User: The target is a bacterial polymerase beta nucleotidyltransferase domain-containing protein.

Target sequence: METLDLEDRYKEFIINSILKIIPNVEIYVYGSRVKGTAVKYSDVDIALKSGEEIPFDTVLKLKAFFSDSTFPYMVDIIDLNSISENFKNRIQKDLFKIY

Starting nanobody: QVQLVESGGGLVQAGGSLRLSCAASGLTFSKYSMAWFRRAPGKEREFVAAIIRSIDITYYADSVKGRFTISRDHAKNTVSLQMNSLRPEDTAVYYCAATRAVFSRHLIEDDYYDYWGQGTRVTVSA

Modelled complex:
Amino acid sequence: METLDLEDRYKEFIINSILKIIPNVEIYVYGSRVKGTAVKYSDVDIALKSGEEIPFDTVLKLKAFFSDSTFPYMVDIIDLNSISENFKNRIQKDLFKIY
Amino acid sequence: QVQLVESGGGLVQAGGSLRLSCAASGLTFSKYSMAWFRRAPGKEREFVAAIIRSIDITYYADSVKGRFTISRDHAKNTVSLQMNSLRPEDTAVYYCAATRAVFSRHLIEDDYYDYWGQGTRVTVSA
């Protein structure tokens, strides 16, 4: 069973912040914090899934929010509706739903 | 059907310049980030440069930064790579690639890209 290497307070901050900008979205973590290979200050890799592709400007707004925040980790955001099939296949097993 | 066709490769002496072009068809150009990758003989394909959809922010591999410039022409649906101060280690087949994905630290990874050209060969002689 996969576990998430991320403190609950940081997980809740991510969820609440994203929902203020994109109210109807599924939120996943993937990458090192799901695979058990995270080190101190590893990025948080976030994947989003909405009913349709998320507008590019909305993704930029969200990235800027985390960049301007006091959140202690770099946050990388992708849209599952717009990534390549090969990349999706590579990460699919490691998607950990947080919302 | 999306097609990417590279051109502009050739033989050039070290210190010289070359301009690669990639013509894109079958896609809405402003919705795609474009990149150049290269594959030297006996090596893995590696990231060279990218230009991000709509906002045209650019990223470069450390090995080419300051020497190469990626640009694109939205009217002609082309992306170009201006290569200056060429070195023998720049010898490779250069590939154009495209993705609809948002920009991410994964832009340097070849499986992040949906579409690929057939490549154009660049040879830099000593």

Expert: All structures and binding effects here are computed predictions, not measurements.

User: With the starting nanobody as the reference, what do R100->Q and R105->Y do?

Expert: Predicted affinity decreases. Both CDR3 arginines give up salt bridges, R100 with target E53 and R105 with target D43 and D45. Their neutral replacements hardly reach the target, suggesting that these acidic sites favor positive charge.

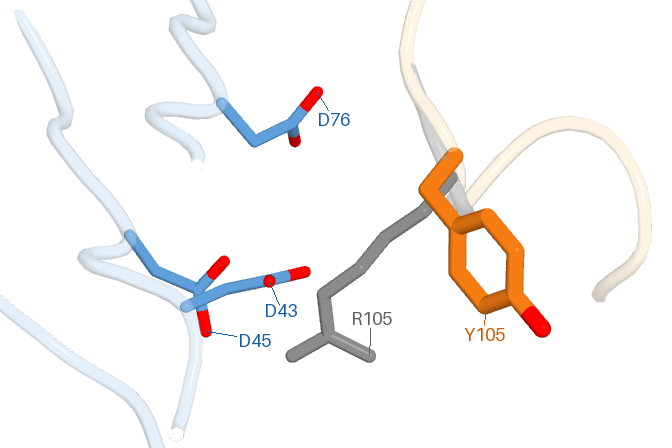
R105->Y is shown with the old side chain in gray, the new in orange, and target D43, D45 and D76 in blue. The close-ups each come from a single predicted structure, whose polar contacts are dashed; the text goes by what most predictions agree on, which may be fewer bonds.

User: What about R100->T with H106->F?

Expert: This mutant ranks far worse. The bridge to target E53 disappears again. F106 still packs against target Y30 and F87 and adds D45, but its nonpolar ring cannot keep histidine's hydrogen bond to Y30. Either loss could contribute.

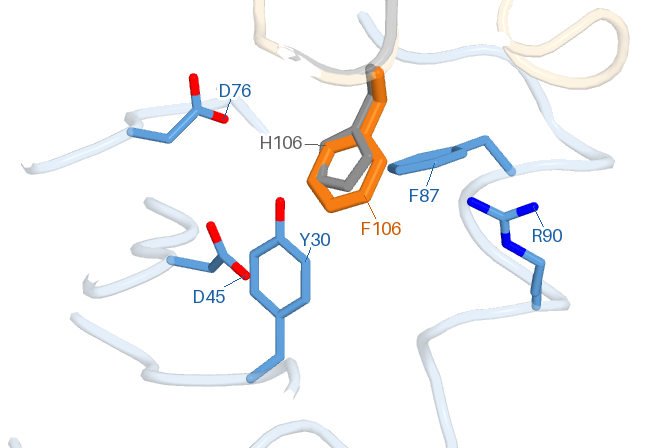
H106->F is shown with target Y30, D45 and F87.

User: And S54->K with D114->Y?

Expert: Predicted affinity decreases sharply, and no reliable binding arrangement emerges. In the reference, S54 in CDR2 grazes target F56 and D114 in CDR3 rests against target S84. These modest contacts do not explain the drop.

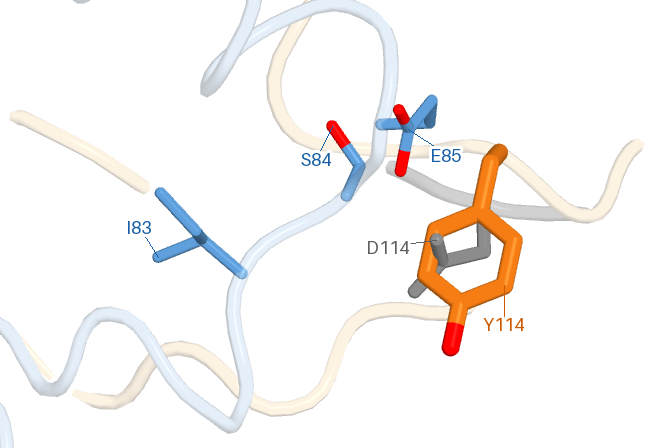
D114->Y is overlaid on the earlier design's pose beside target I83, S84 and E85.

User: How do F103->I and R105->K fare?

Expert: The mutant ranks better and becomes the reference. I103 keeps the packing and backbone hydrogen bond with target K63. K105, still positive, preserves the salt bridges to target D43 and D45 and its backbone bond to D76. The contacts are essentially unchanged, leaving the gain unexplained.

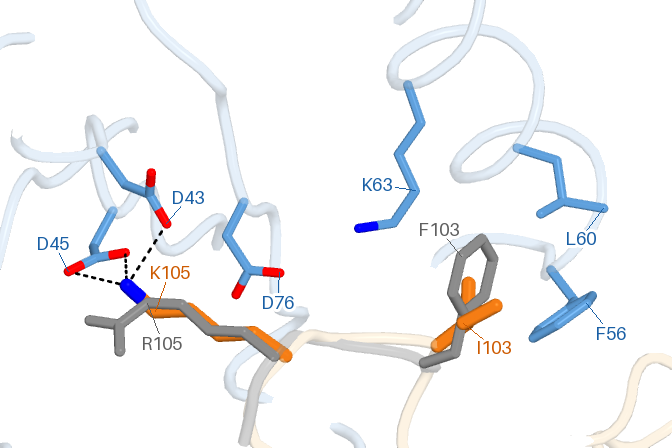
F103->I and R105->K appear with target D43, D45, K63 and D76.

User: What happens with R100->K and D111->N?

Expert: There is a large decrease in predicted affinity. K100 lies against target S82 instead of bridging to E53, perhaps because lysine has less reach. N111 keeps its backbone bonds to target S84 and F87 but, being neutral, loses the salt bridge with R90.

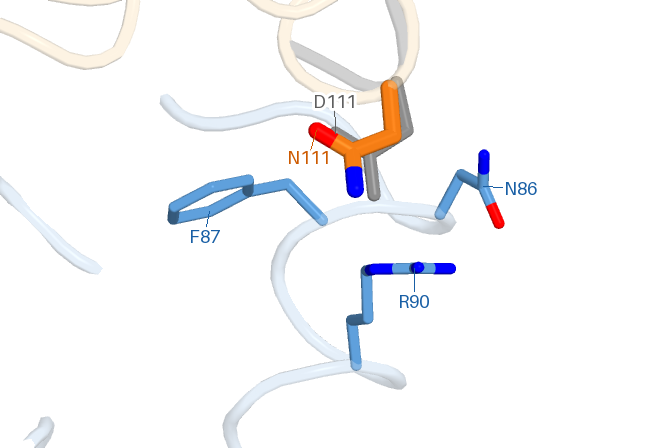
D111->N is shown beside target N86, F87 and R90.

User: And S54->M with V102->R?

Expert: It ranks far worse and cannot be placed confidently on the target. V102 normally packs against target F56, V59 and I78. A long, charged arginine may suit that hydrophobic patch poorly, though M54 could also be responsible.

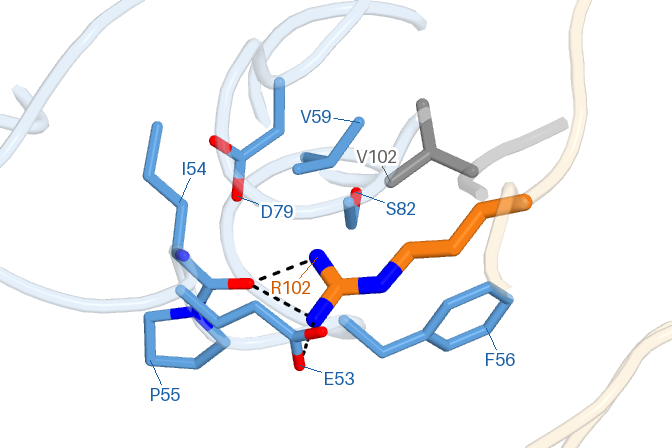
V102->R appears with target E53, F56 and V59.

User: What do I55->Y, A101->G and D114->S do together?

Expert: Predicted affinity is about the same, so the reference stays. In CDR2, Y55 retains packing with target F56 and L60 and adds a hydrogen bond to D57. G101 loses contact with target I83 but keeps its backbone bond to S82, which needs no side chain. S114 only brushes target S84.

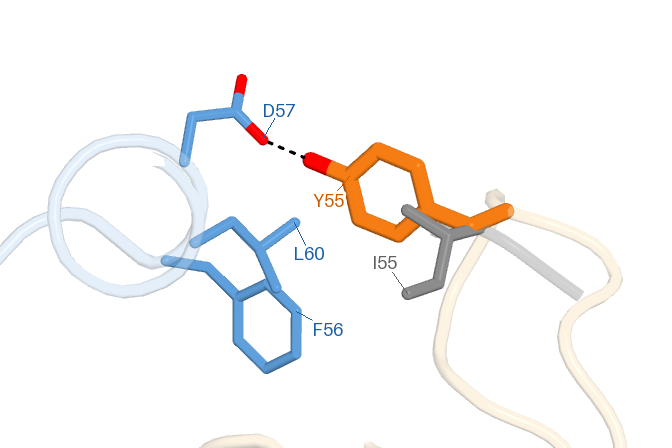
I55->Y is shown with target F56, D57 and L60.

User: And just I55->Y and A101->G?

Expert: This also ranks level with the reference and is not kept. Y55 again bonds to target D57 and packs against F56, though no longer L60, while G101 holds its bond to target S82. Comparing the two mutants suggests that D114->S matters little.

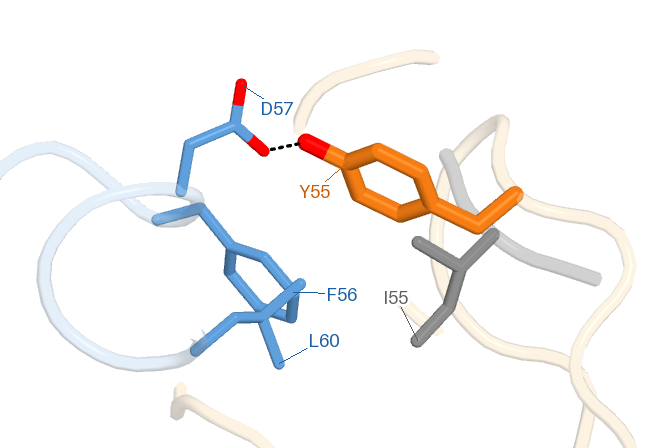
Target F56, D57 and L60 are drawn around I55->Y.

User: What about D111->A with Y112->D?

Expert: Predicted affinity decreases greatly. A111 loses the salt bridge to target R90 and the backbone bonds to S84 and F87. D112 trades aromatic packing against target I78, I83 and F87 for hydrogen bonds to S84 and N86. The binder shifts and R100 parts from target E53, so the original pair probably helps anchor CDR3.

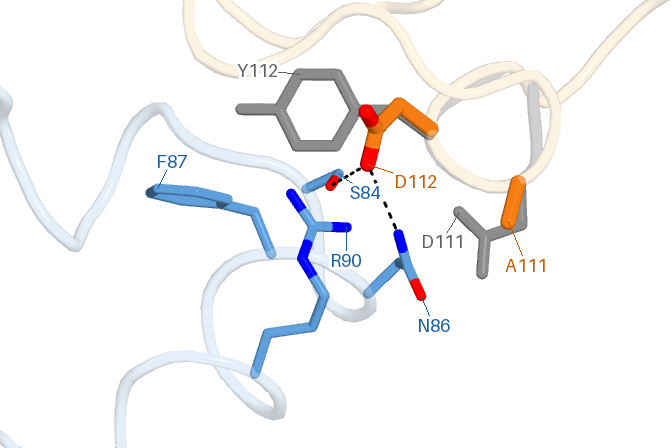
D111->A and Y112->D appear with target S84, N86, F87 and R90, the old binder overlaid on the new pose.

User: How about I55->V and K105->N?

Expert: The mutant ranks worse. The shorter V55 leaves target F56 and scarcely meets L60. N105 keeps its contacts with target D76, but a hydrogen bond to D43 replaces the salt bridges to D43 and D45. Lost packing and lost charge are both plausible causes.

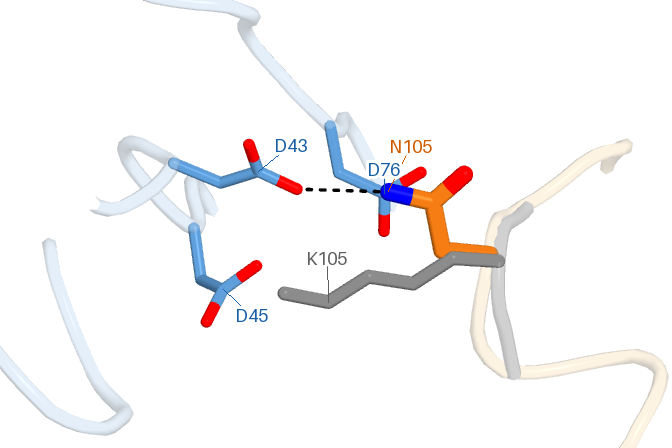
K105->N is shown with target D43, D45 and D76.

User: And I55->M with K105->W?

Expert: Predicted affinity decreases steeply. M55 touches target L60 but not F56. W105 spreads over target D43, M74, V75 and D76 without forming salt bridges, and binder R53 loses its bridge to target E53. Broader packing seems a poor substitute for charge at this acidic site.

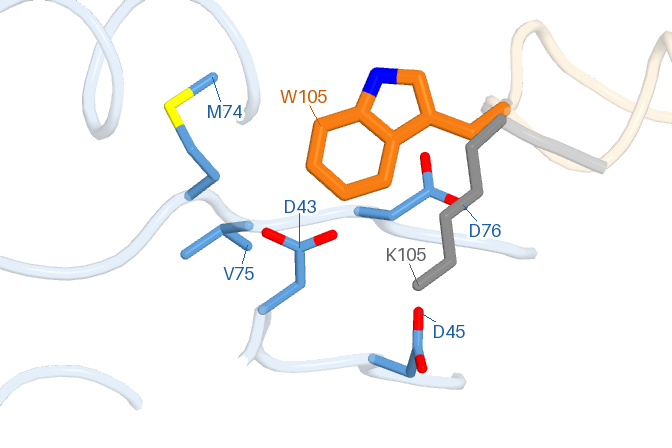
K105->W appears with target D43, D45, M74, V75 and D76.

User: What do I55->D and D111->W give?

Expert: A mutant that ranks far worse, with no dependable pose. One change puts a charge where isoleucine meets the hydrophobic target F56 and L60, and the other removes an acidic partner of target R90. Either mismatch might be enough.

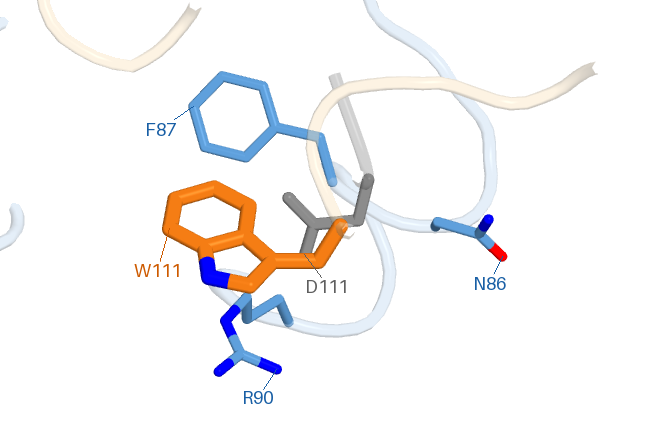
D111->W is shown beside target N86, F87 and R90.

User: What about V102->R with Y112->M?

Expert: Predicted affinity decreases by a wide margin. R102 reaches target E53 and bonds to the backbone of target I54, keeping F56 but abandoning V59 and I78. M112 retains target I83 and F87 and gains a backbone bond to S84, yet also loses I78. The new polar contacts apparently cannot offset the lost hydrophobic packing.

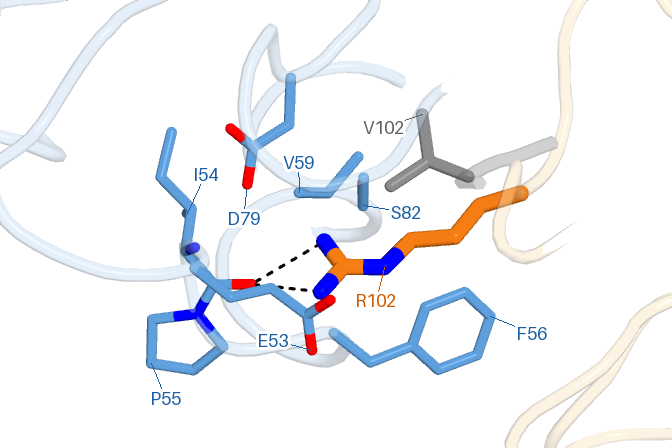
V102->R is drawn with target E53, I54, F56 and V59.

User: And R53->S, D111->N and Y112->L?

Expert: This ranks far worse, and its placement is uncertain. The changes remove the charges that pair with target E53 and R90, along with the ring lying against target I78, I83 and F87. Their separate effects cannot be told apart.

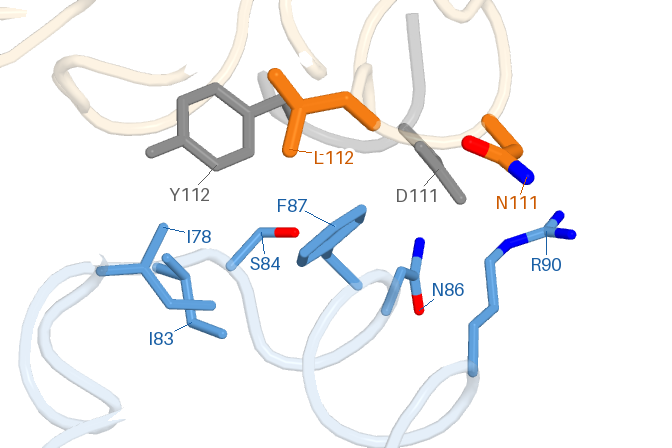
D111->N and Y112->L appear with target I78, I83, F87 and R90.

User: How do A101->G, Y112->W and D114->S fare?

Expert: Predicted affinity increases, and all three enter the reference. W112 sets a larger ring against the same target I78, I83 and F87, while binder V102 loses contact with I78. G101 keeps its backbone bond to target S82, and S114 just skims S84. Those two changes make little difference alongside I55->Y, so tryptophan is the likeliest contributor, although it is not tested alone.

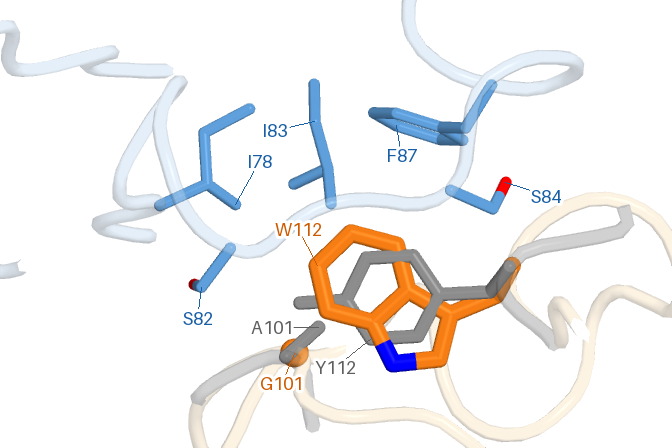
Y112->W and A101->G are shown with target I78, S82, I83 and F87.

User: What happens with S33->D and V102->G?

Expert: The mutant ranks better and takes over as the reference. Position 33, in CDR1, has no steady target contact before or after. G102 loses valine's packing against target F56 and V59. Binder R100 gains a backbone hydrogen bond to target S82, while binder R53 loses its bridge to target E53. Glycine may let the loop settle differently, but the contacts do not clearly explain the gain.

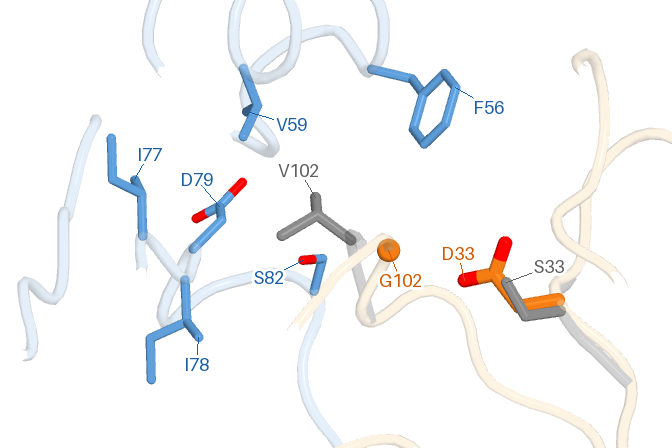
V102->G and S33->D appear with target F56, V59, I78 and S82.

User: And R100->Y with G102->M?

Expert: Predicted affinity decreases, so neither is kept. Y100 hydrogen-bonds to target E53 in place of the salt bridge and loses the backbone bond to S82. M102 adds packing against target I78, S82 and I83, while binder I52 leaves target F56. Lost charge or added bulk could account for the result.

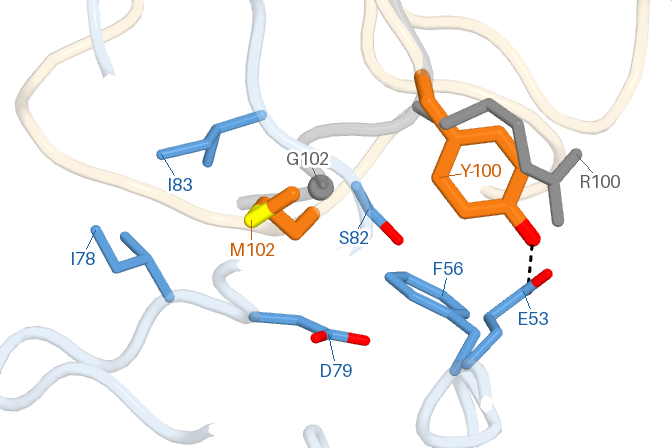
G102->M and R100->Y are shown with target E53, F56, I78, S82 and I83.

User: Which design ranks best overall?

Expert: The one carrying S33->D, A101->G, V102->G, F103->I, R105->K, Y112->W and D114->S. It ranks far better than the start, with a confidently predicted interface.

Final sequence: QVQLVESGGGLVQAGGSLRLSCAASGLTFSKYDMAWFRRAPGKEREFVAAIIRSIDITYYADSVKGRFTISRDHAKNTVSLQMNSLRPEDTAVYYCAATRGGISKHLIEDDWYSYWGQGTRVTVSA

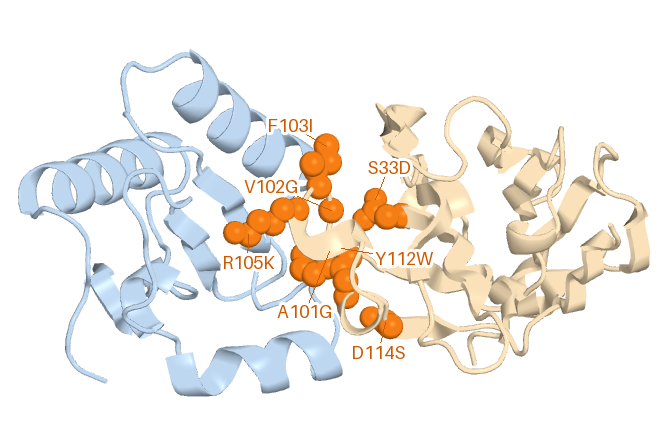
The final complex shows the target in pale blue and the binder in pale orange, with side chains that differ from the start as orange spheres.

User: What does this target want from a binder?

Expert: The predictions favor a CDR3 that matches the target's charges: arginine at 100 for target E53, a positive residue such as lysine at 105 for target D43 and D45, and aspartate at 111 for target R90. They also favor a large aromatic at 112 against target I78, I83 and F87, and a hydrophobic residue at 55, which joins binder I52 and R53 against target F56.

Binder I103 bonds through its backbone to target K63, while S104, H106 and E109 pair with target D76, Y30 and R90 respectively, though their individual importance is untested. Glycine is accommodated at 101 and 102.

Since the changes all come in combinations, the warnings are inferences: avoid neutralizing binder positions 100, 105 or 111, removing the ring at 112, or placing long side chains, especially arginine, at 102.